# Designing a minibinder against an SMP domain-containing protein

The target was an SMP domain-containing protein from Sordariomycetidae fungi, and the binder was a helical miniprotein of 63 residues.

Target sequence: MSTTEQQQLPSREELQQRAVEGHPITTDEVSKIAKTEAELTDGRGPIAGGVAATAQSLKAKQEHFIEVASEVSHKPVNEVTREDAAAVESAEARLLGHRPPKGSTAATIQSIADKNERLMSETKEES

Starting binder: QEEEKEALLAEMKKLLKKIEEEGEEEGEAVEEKLELFEAIARRISASFYEYFKAFYKKKIKKR

Backbone model:
């Protein structure tokens, strides 16, 4: 701060990597990024599609993912549904910026839900 | 945000303690729950994810 060297803005990919690794993007961090970005634009405010906007978006996506994952985690495994898997997939995909790959949180939940759905369908057909 | 994450991590720790107390081999349902928690932990806490993997490897694969 007292030197000529100024703090650089993180890239969108750096923010995304932090988010997918579970490092929270806090309100304080979003504010700090916004202030730095505004200084680089001579106080004209955040740039549309800029780093501050990305940080705020990732923060919301992290919070949503935690909420969705927590809801699923409270269920007995045999009550996990394909709807649960779809909700997690959407939340995880937004964090990743692409569809979750094999071995992802969503893929695991989908596998569990598929087993449950198959068993539930077989039970209903016997009536 | 941080409180919800801590609550979720606390639930994961409870499951690990339950496995230590009641049974290392409670069956497929417990193994699936562990797999679910591991998958979730990877996205919410890198440090806990590493701890969870080490615990799971030691407790489940011990021979």
């Amino acid at each position: 701060m007292s030197t000529t060297e100024q703090q650089q803005l993180p890239s969108r990919e750096e923010l995304q990597q932090r988010a997918v690794e579970g490092h929270p993007i806090t309100t304080d961090e979003v504010s700090k990024i916004a202030k730095t970005e505004a200084e680089l634009t001579d106080g004209r405010g955040p740039i549309a599609g800029g780093v501050a906007a990305t940080a705020q978006s990732l923060k919301a996506k992290q919070e949503h993912f935690i909420e969705v994952a927590s809801e699923v985690s409270h269920k007995p495994v045999n009550e996990v549904t394909r709807e649960d898997a779809a909700a997690v997939e959407s939340a995880e995909a937004r964090l990743l910026g692409h569809r979750p790959p094999k071995g992802s949180t969503a893929a695991t939940i989908q596998s569990i839900a598929d087993k449950n759905e198959r068993l539930m369908s077989e039970t209903k057909e016997e009536s | 945000q941080e409180e919800e994450k801590e609550a979720l991590l606390a639930e994961m720790k409870k499951l690990l303690k339950k496995i230590e107390e009641e049974g290392e081999e409670e069956g497929e349902a417990v193994e699936e729950k562990l797999e679910l928690f591991e998958a979730i932990a990877r996205r919410i806490s890198a440090s806990f994810y590493e701890y969870f993997k080490a615990f799971y490897k030691k407790k489940i694969k011990k021979r």

The site was largely helical. The target's stretch from Gln62 to Val77 offered nonpolar side chains, including Phe65, Ile66 and Ala69, alongside polar ones. It was flanked by the target's Val20 and following loop, Glu92 to Leu96, and Gly103 to Lys115. The binder met this surface mainly with its second helix, supported by its first.

All structures and binding outcomes here came from computational prediction, not measurement. Each round altered the binder of the best design so far, initially the starting design, and was judged against it.

## Round 1: E32I/F37K/R43L/I44Q

Carrying E32I/F37K/R43L/I44Q, the binder was predicted to attach far less firmly. No reliable complex emerged, so only the old contacts offered clues. Binder Glu32 and Arg43 had formed salt bridges with target Lys115 and Glu92, while binder Phe37 had rested on target Ser73, and binder Ile44 on target Phe65 and Ile66. Both charge pairs and two nonpolar side chains went at once, leaving no single culprit.

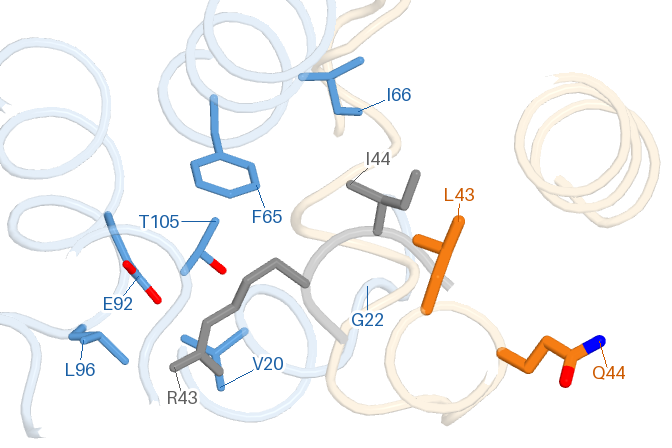
R43L and I44Q overlaid on the earlier pose near target Val20, Phe65, Ile66 and Glu92, with old side chains gray, new ones orange and target residues blue. In every panel, a dashed line is a polar contact in that particular model; only those that persist from model to model count as bonds in the text.

## Round 2: L8R/F37K

The L8R/F37K variant had much weaker predicted binding, and its placement was uncertain. Binder Leu8 in the first helix and Phe37 in the second had covered target Ser70 and Ser73. Putting charges at both positions may have made this surface costly to bury.

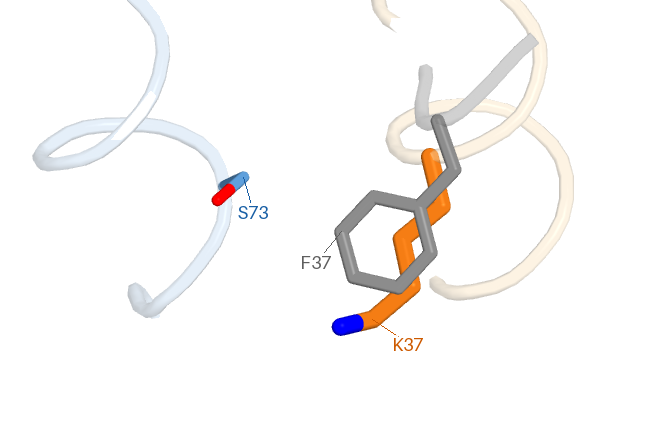
F37K beside target Ser73.

## Round 3: L8F/E11Y/E28L/K33G

After L8F/E11Y/E28L/K33G, predicted binding was reduced, with no dependable pose. Binder Leu8 had touched target Ser70, Glu11 had hydrogen-bonded to target His74, and Glu28 had paired with target Lys115. Binder Lys33 had bonded to the target backbone at Ser73 and Lys75. Glycine could not replace that reach and may also have loosened the helix.

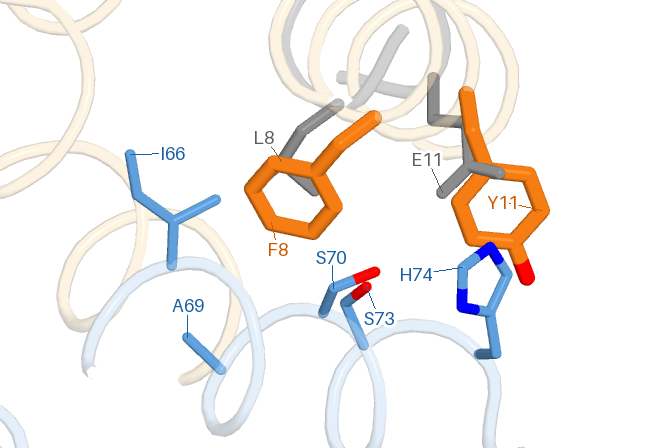
L8F and E11Y near target Ile66, Ser70, Ser73 and His74.

## Round 4: K33N/E35M

Predicted affinity for K33N/E35M was severely compromised, and the binder found no convincing position. Asparagine was probably too short to reproduce Lys33's bonds to the target backbone, although the change at binder Glu35, which had lain against target Thr108, could also have contributed.

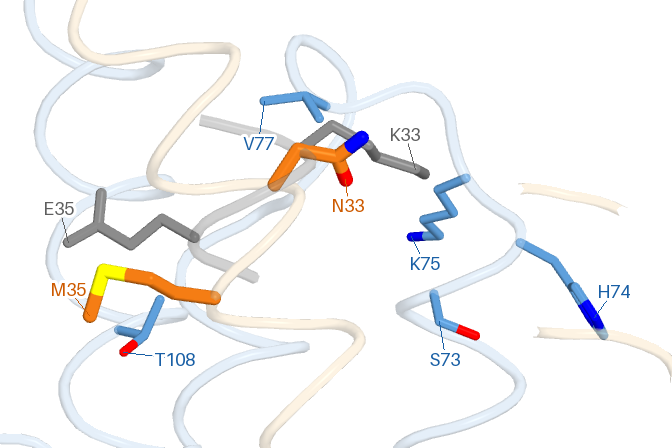
K33N and E35M near target Ser73, Lys75, Val77 and Thr108.

## Round 5: E28L/L36K

With E28L/L36K, the binder was expected to hold far less firmly, and no pose could be trusted. Binder Leu36 had nestled against target Val72 and Ile109, where a lysine would probably struggle to keep its charge hydrated. E28L also removed a salt bridge to target Lys115.

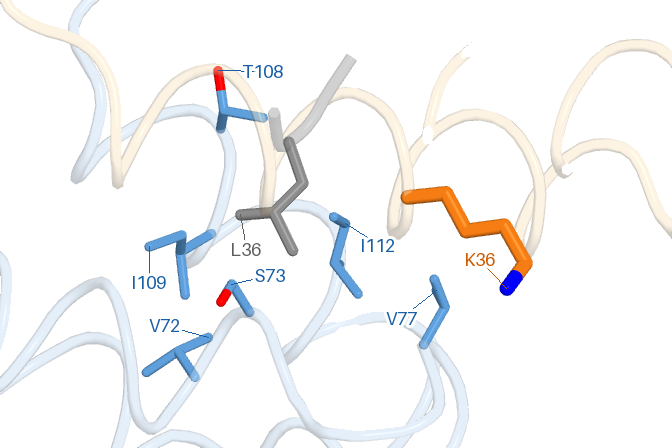
L36K overlaid on the earlier pose near target Val72, Ile109 and Ile112.

## Round 6: E2Q/L8E/L36I/R43Q

The E2Q/L8E/L36I/R43Q variant bound more weakly in the prediction, without a settled pose. Binder Glu2 had only grazed target Pro24, and position 36 stayed nonpolar. However, L8E placed an acid by target Ser70, and R43Q removed the charge that paired with target Glu92. Their effects could not be separated.

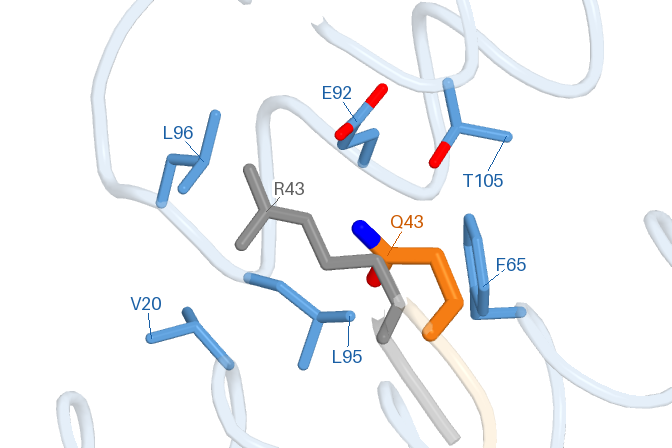
R43Q overlaid on the earlier pose near target Val20, Phe65 and Glu92.

## Round 7: E35R/F37V/I40F/R43I

Following E35R/F37V/I40F/R43I, computed binding fell sharply, and the complex was poorly defined. Binder Ile40 had fitted against target Ala69, where phenylalanine may have been too bulky. The other substitutions reversed the charge beside target Thr108, shrank the side chain over target Ser73 and removed the partner of target Glu92.

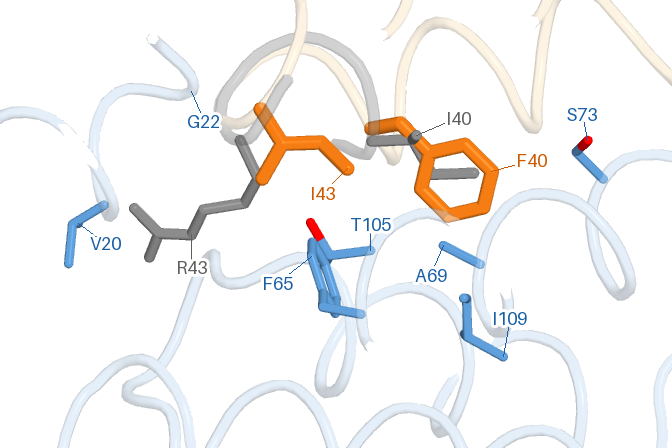
R43I and I40F near target Val20, Phe65 and Ala69.

## Round 8: E11N/A29S/K33S/R42H

Predicted affinity for E11N/A29S/K33S/R42H was lower, again without a reliable pose. Binder Ala29 had scarcely reached target Val77, but Glu11, Lys33 and Arg42 had all made hydrogen bonds, the last to the backbone of target Gly103. Their shorter replacements may not have spanned the same gaps.

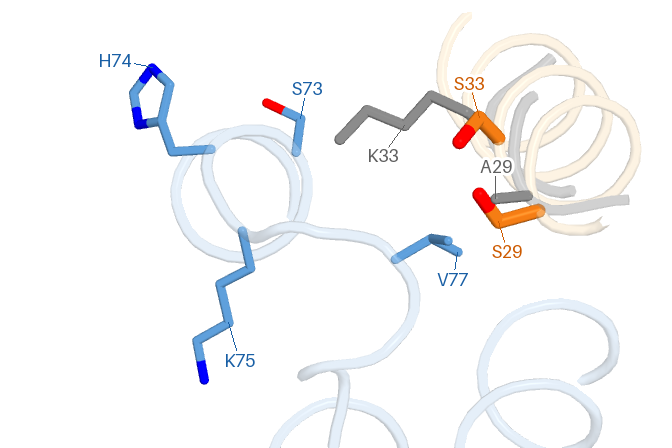
K33S and A29S near target Ser73, Lys75 and Val77.

## Round 9: E4Y/K5L/L15Q/E32A

Carrying E4Y/K5L/L15Q/E32A, the binder was predicted to attach far more firmly, and this became the best design so far. In the first helix, Tyr4 kept contact with target Glu67, Leu5 reached target Pro24 as well as Ile66, and Gln15 brushed target Ser73. Binder Ala32 still touched target Val77 but gave up the salt bridge to Lys115. Elsewhere, binder Arg43 gained target Leu95, while Glu11 lost its bond to target His74.

Removing an acid beside target Glu67 and adding nonpolar surface near Pro24 plausibly helped, though no substitution could be credited alone.

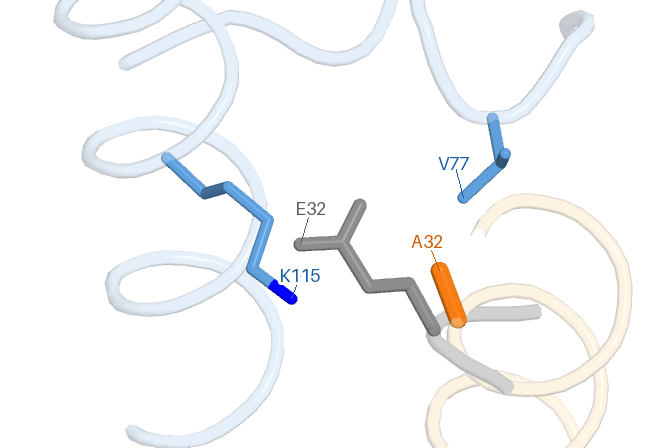
E32A near target Val77 and Lys115.

## Round 10: L8F/E11L

The L8F/E11L variant had weaker predicted binding than the round 9 design. Binder Phe8 added target Ala69 and Ser73 to the leucine's contacts with Ile66 and Ser70, and binder Leu11 stayed against target His74. The contacts did not explain the loss, a reminder that touching more surface need not mean fitting better.

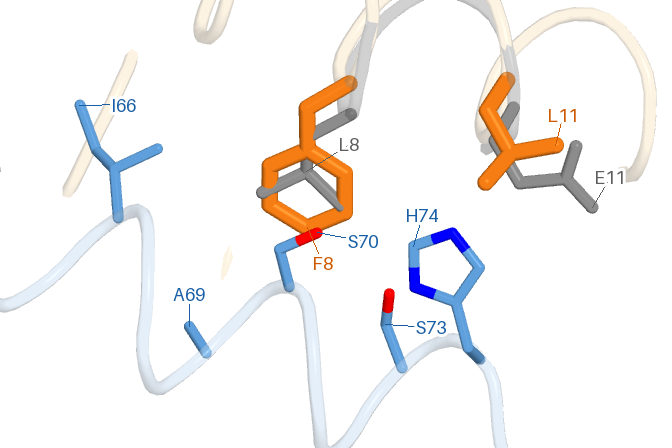
L8F and E11L near target Ile66, Ala69, Ser70, Ser73 and His74.

## Round 11: Y4M/L36F/R43M/I44T

After Y4M/L36F/R43M/I44T, modelled binding was reduced. Binder Met4 and Phe36 each touched more of the target than before. Met43 stayed against target Val20 and Phe65 but lost the arginine's hydrogen bonds and salt bridge. Thr44 still met target Phe65 and Ile66, though with a smaller, more polar side chain that may have suited them less.

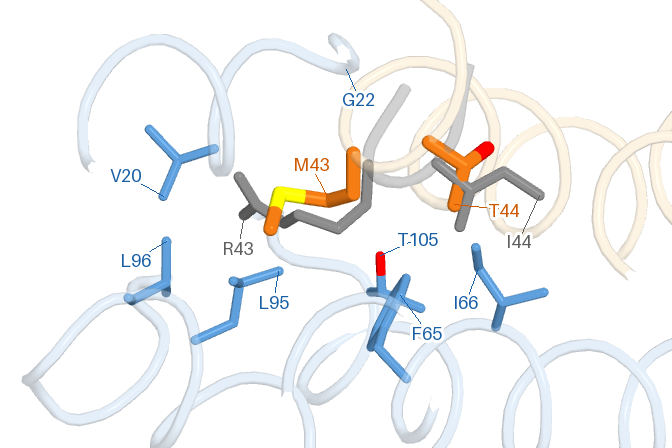
R43M and I44T near target Val20, Phe65, Ile66 and Leu95.

## Round 12: E35Q/R42E

Predicted affinity for E35Q/R42E was essentially unaltered, so the round 9 design was kept. Binder position 35 only skimmed target Thr108 either way. Glu42 lost the arginine's hydrogen bond to target Gly103, suggesting that this bond was dispensable here.

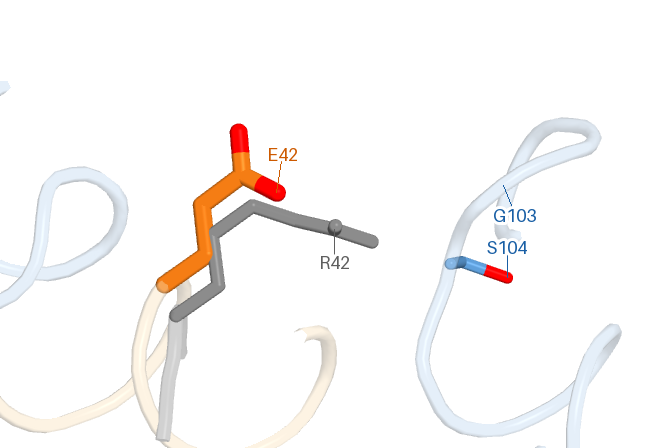
R42E near target Gly103 and Ser104.

## Round 13: E2L/K33S

With E2L/K33S, the binder was expected to hold less firmly. Near its N-terminus, Leu2 only grazed target Thr26, against which the glutamate had rested. Binder Ser33 lost the lysine's bond to the backbone of target Lys75. This again suggested that position 33 needed a long hydrogen-bond donor, although E2L may have shared the cost.

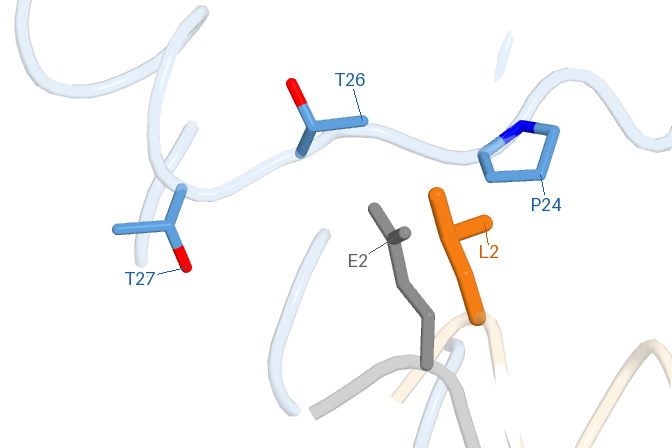
E2L near target Pro24, Thr26 and Thr27.

## Round 14: L8I/K33I/E35D/R43Y

The L8I/K33I/E35D/R43Y variant had much weaker predicted binding. Binder Ile8 and Asp35 kept their predecessors' contacts. Ile33 touched target Val77 but had no side-chain donor for the target backbone. Tyr43 lay among target Phe65, Leu95 and Leu96 and hydrogen-bonded to Glu92, yet lost the salt bridge and the backbone bonds to Val20 and Gly22. The changes at 33 and 43 were thus the likelier causes.

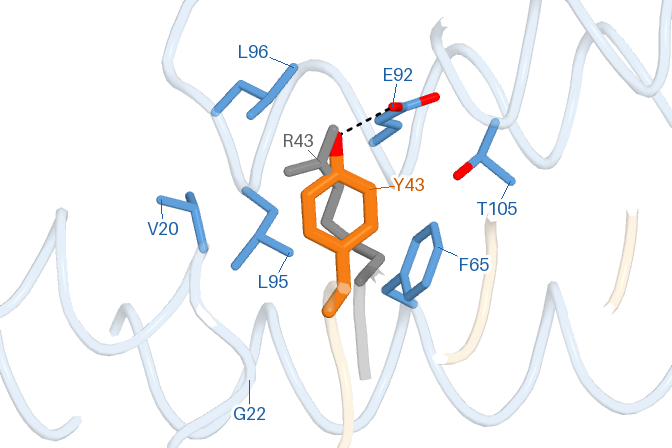
R43Y near target Val20, Phe65, Glu92, Leu95 and Leu96.

## Round 15: L8K/L36I

Following L8K/L36I, predicted binding improved, giving a new best design so far. Binder Lys8 kept target Ile66 but left Ser70, and Ile36 exchanged target Val72 and Ile109 for Ser73 and Ile112. Binder Glu3 now lay on target Thr26 and bonded to the backbone of Thr27, and Tyr4 reached target Glu63, while a few other packing contacts were lost.

The binder appeared to have settled differently. Lysine may also have suited the acidic neighbourhood of target Glu67, but neither substitution was tested alone.

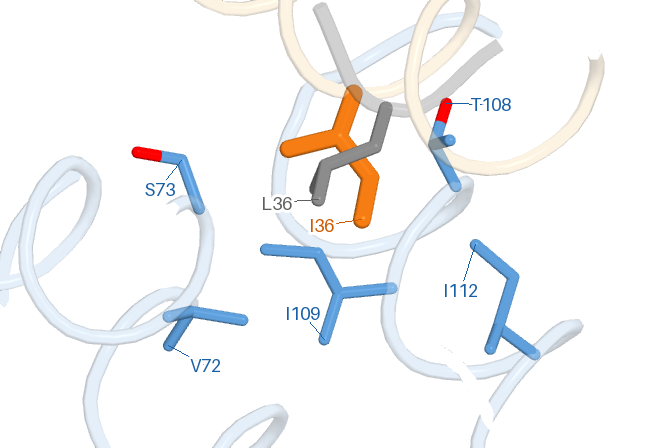
L36I near target Val72, Ser73, Ile109 and Ile112.

## Round 16: E3D/F37L

Predicted affinity for E3D/F37L was lower than for the round 15 design. Binder Asp3 kept the glutamate's contacts and added a hydrogen bond to target Thr27, whereas Leu37 almost lost touch with target Ser73. The missing ring was the more plausible cause, consistent with the earlier losses when lysine or valine replaced it.

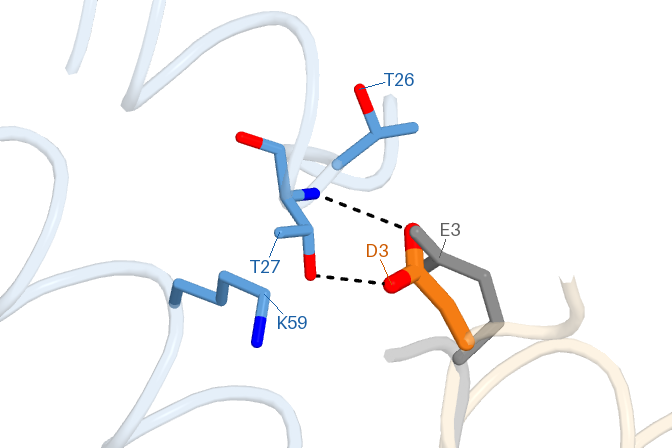
E3D near target Thr26, Thr27 and Lys59.

## Round 17: E2K/K8R/E11L/R43L

Carrying E2K/K8R/E11L/R43L, the binder was predicted to attach about as firmly, and the round 15 design stayed. Binder Lys2 and Leu11 made no lasting target contact, while Arg8 gained a salt bridge to target Glu71. Leu43 lost the one to target Glu92 but packed against Val20, Phe65 and Leu95. Arginine at 43 was therefore replaceable in this setting, perhaps because gains offset losses.

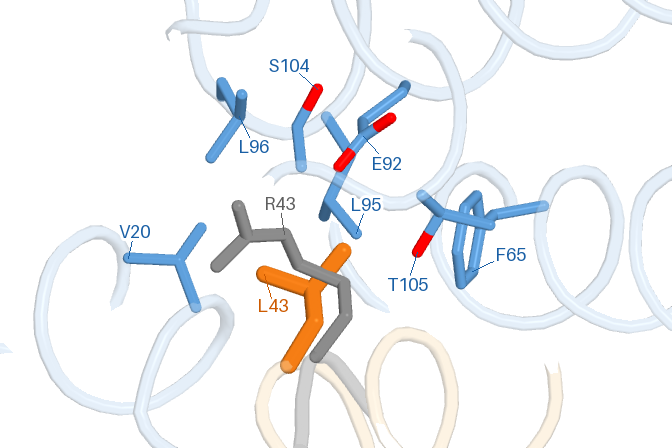
R43L near target Val20, Phe65, Glu92 and Leu95.

## Round 18: Q15Y/I40E/R43F/I44K

The Q15Y/I40E/R43F/I44K variant bound far more weakly in the prediction and had no credible pose. Binder Ile40 had covered target Ala69, and Ile44 target Gln62 and Phe65, so burying charges there was probably costly. The variant also gave up the bond from binder Gln15 to target His74 and the salt bridge of Arg43.

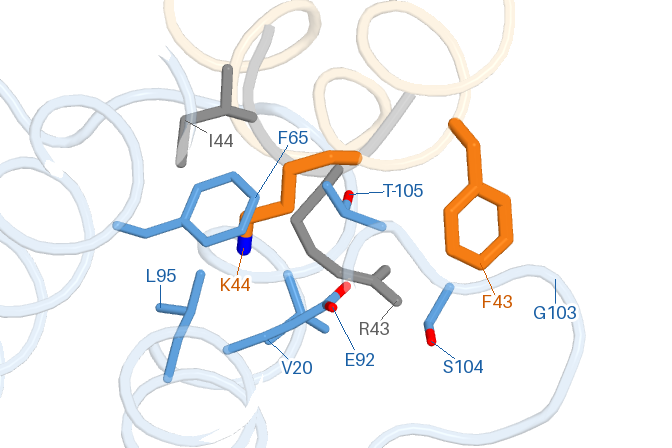
R43F and I44K overlaid on the earlier pose near target Val20, Phe65, Glu92 and Leu95.

## Round 19: E11Q/I36V/R43Y/A46D

After E11Q/I36V/R43Y/A46D, computed binding dropped steeply. Binder Gln11 remained marginal, and Val36 traded target Ile112 for Ile109. Tyr43 kept the bond to target Val20 but lost Glu92, while Asp46, in the third helix, lost the alanine's backbone bond to target Gly22. Binder Glu3 also let go of target Thr26 and Thr27, suggesting that the disturbance spread across the interface.

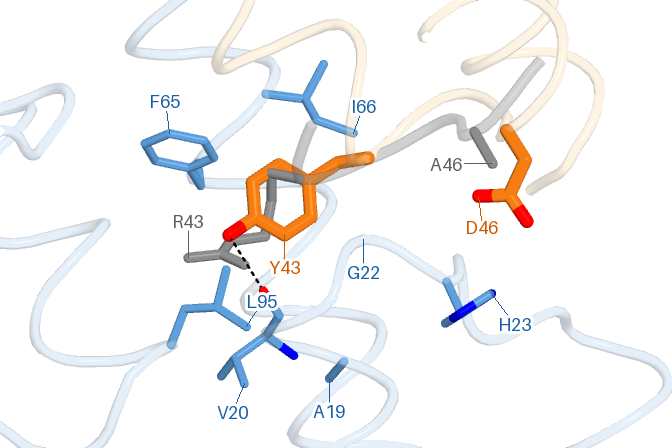
R43Y and A46D near target Val20, Gly22, His23 and Phe65, with the old binder overlaid on the new pose.

## The final design

The best design overall came from round 15 and carried E4Y/K5L/L8K/L15Q/E32A/L36I. It was predicted to bind far better than the start, with a confidently modelled interface.

Final binder: QEEYLEAKLAEMKKQLKKIEEEGEEEGEAVEAKLEIFEAIARRISASFYEYFKAFYKKKIKKR

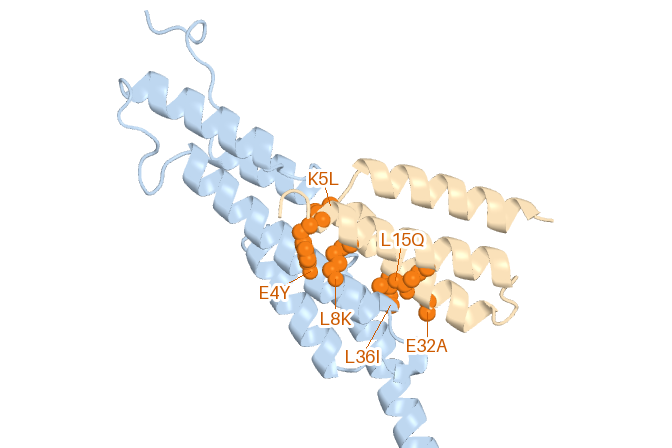
The final complex, with the target pale blue, the binder pale orange and side chains that differ from the start as orange spheres.

## What this target wants from a binder

The predictions favored a nonpolar core on the binder's second helix: Ile36 against target Ser73 and Ile112, Phe37 over Ser73, Ile40 on Ala69, and Ile44 against Gln62 and Phe65. Long, basic side chains flanked it. Binder Lys33 bonded to the target backbone at Ser73 and Lys75, and Arg43 joined nonpolar packing to bonds with target Val20 and Glu92, although leucine was tolerated there in one combination. Binder Glu28 paired with target Lys115, and the small Ala32 and Ala46 lay close to target Val77 and Gly22, respectively.

On the first helix, the predictions favored Tyr4 and Lys8 by target Ile66, Leu5 on target Pro24, and Gln15 bonding to target His74. Binder positions 11, 35 and 42 looked more forgiving.

They disfavored variants with charges in the core, any tested replacement of Lys33 or Phe37, or an aromatic ring at 8 or 43. Because substitutions always came in groups, these preferences remain inferences, and the starting point they best support is to preserve the core and explore around its edges.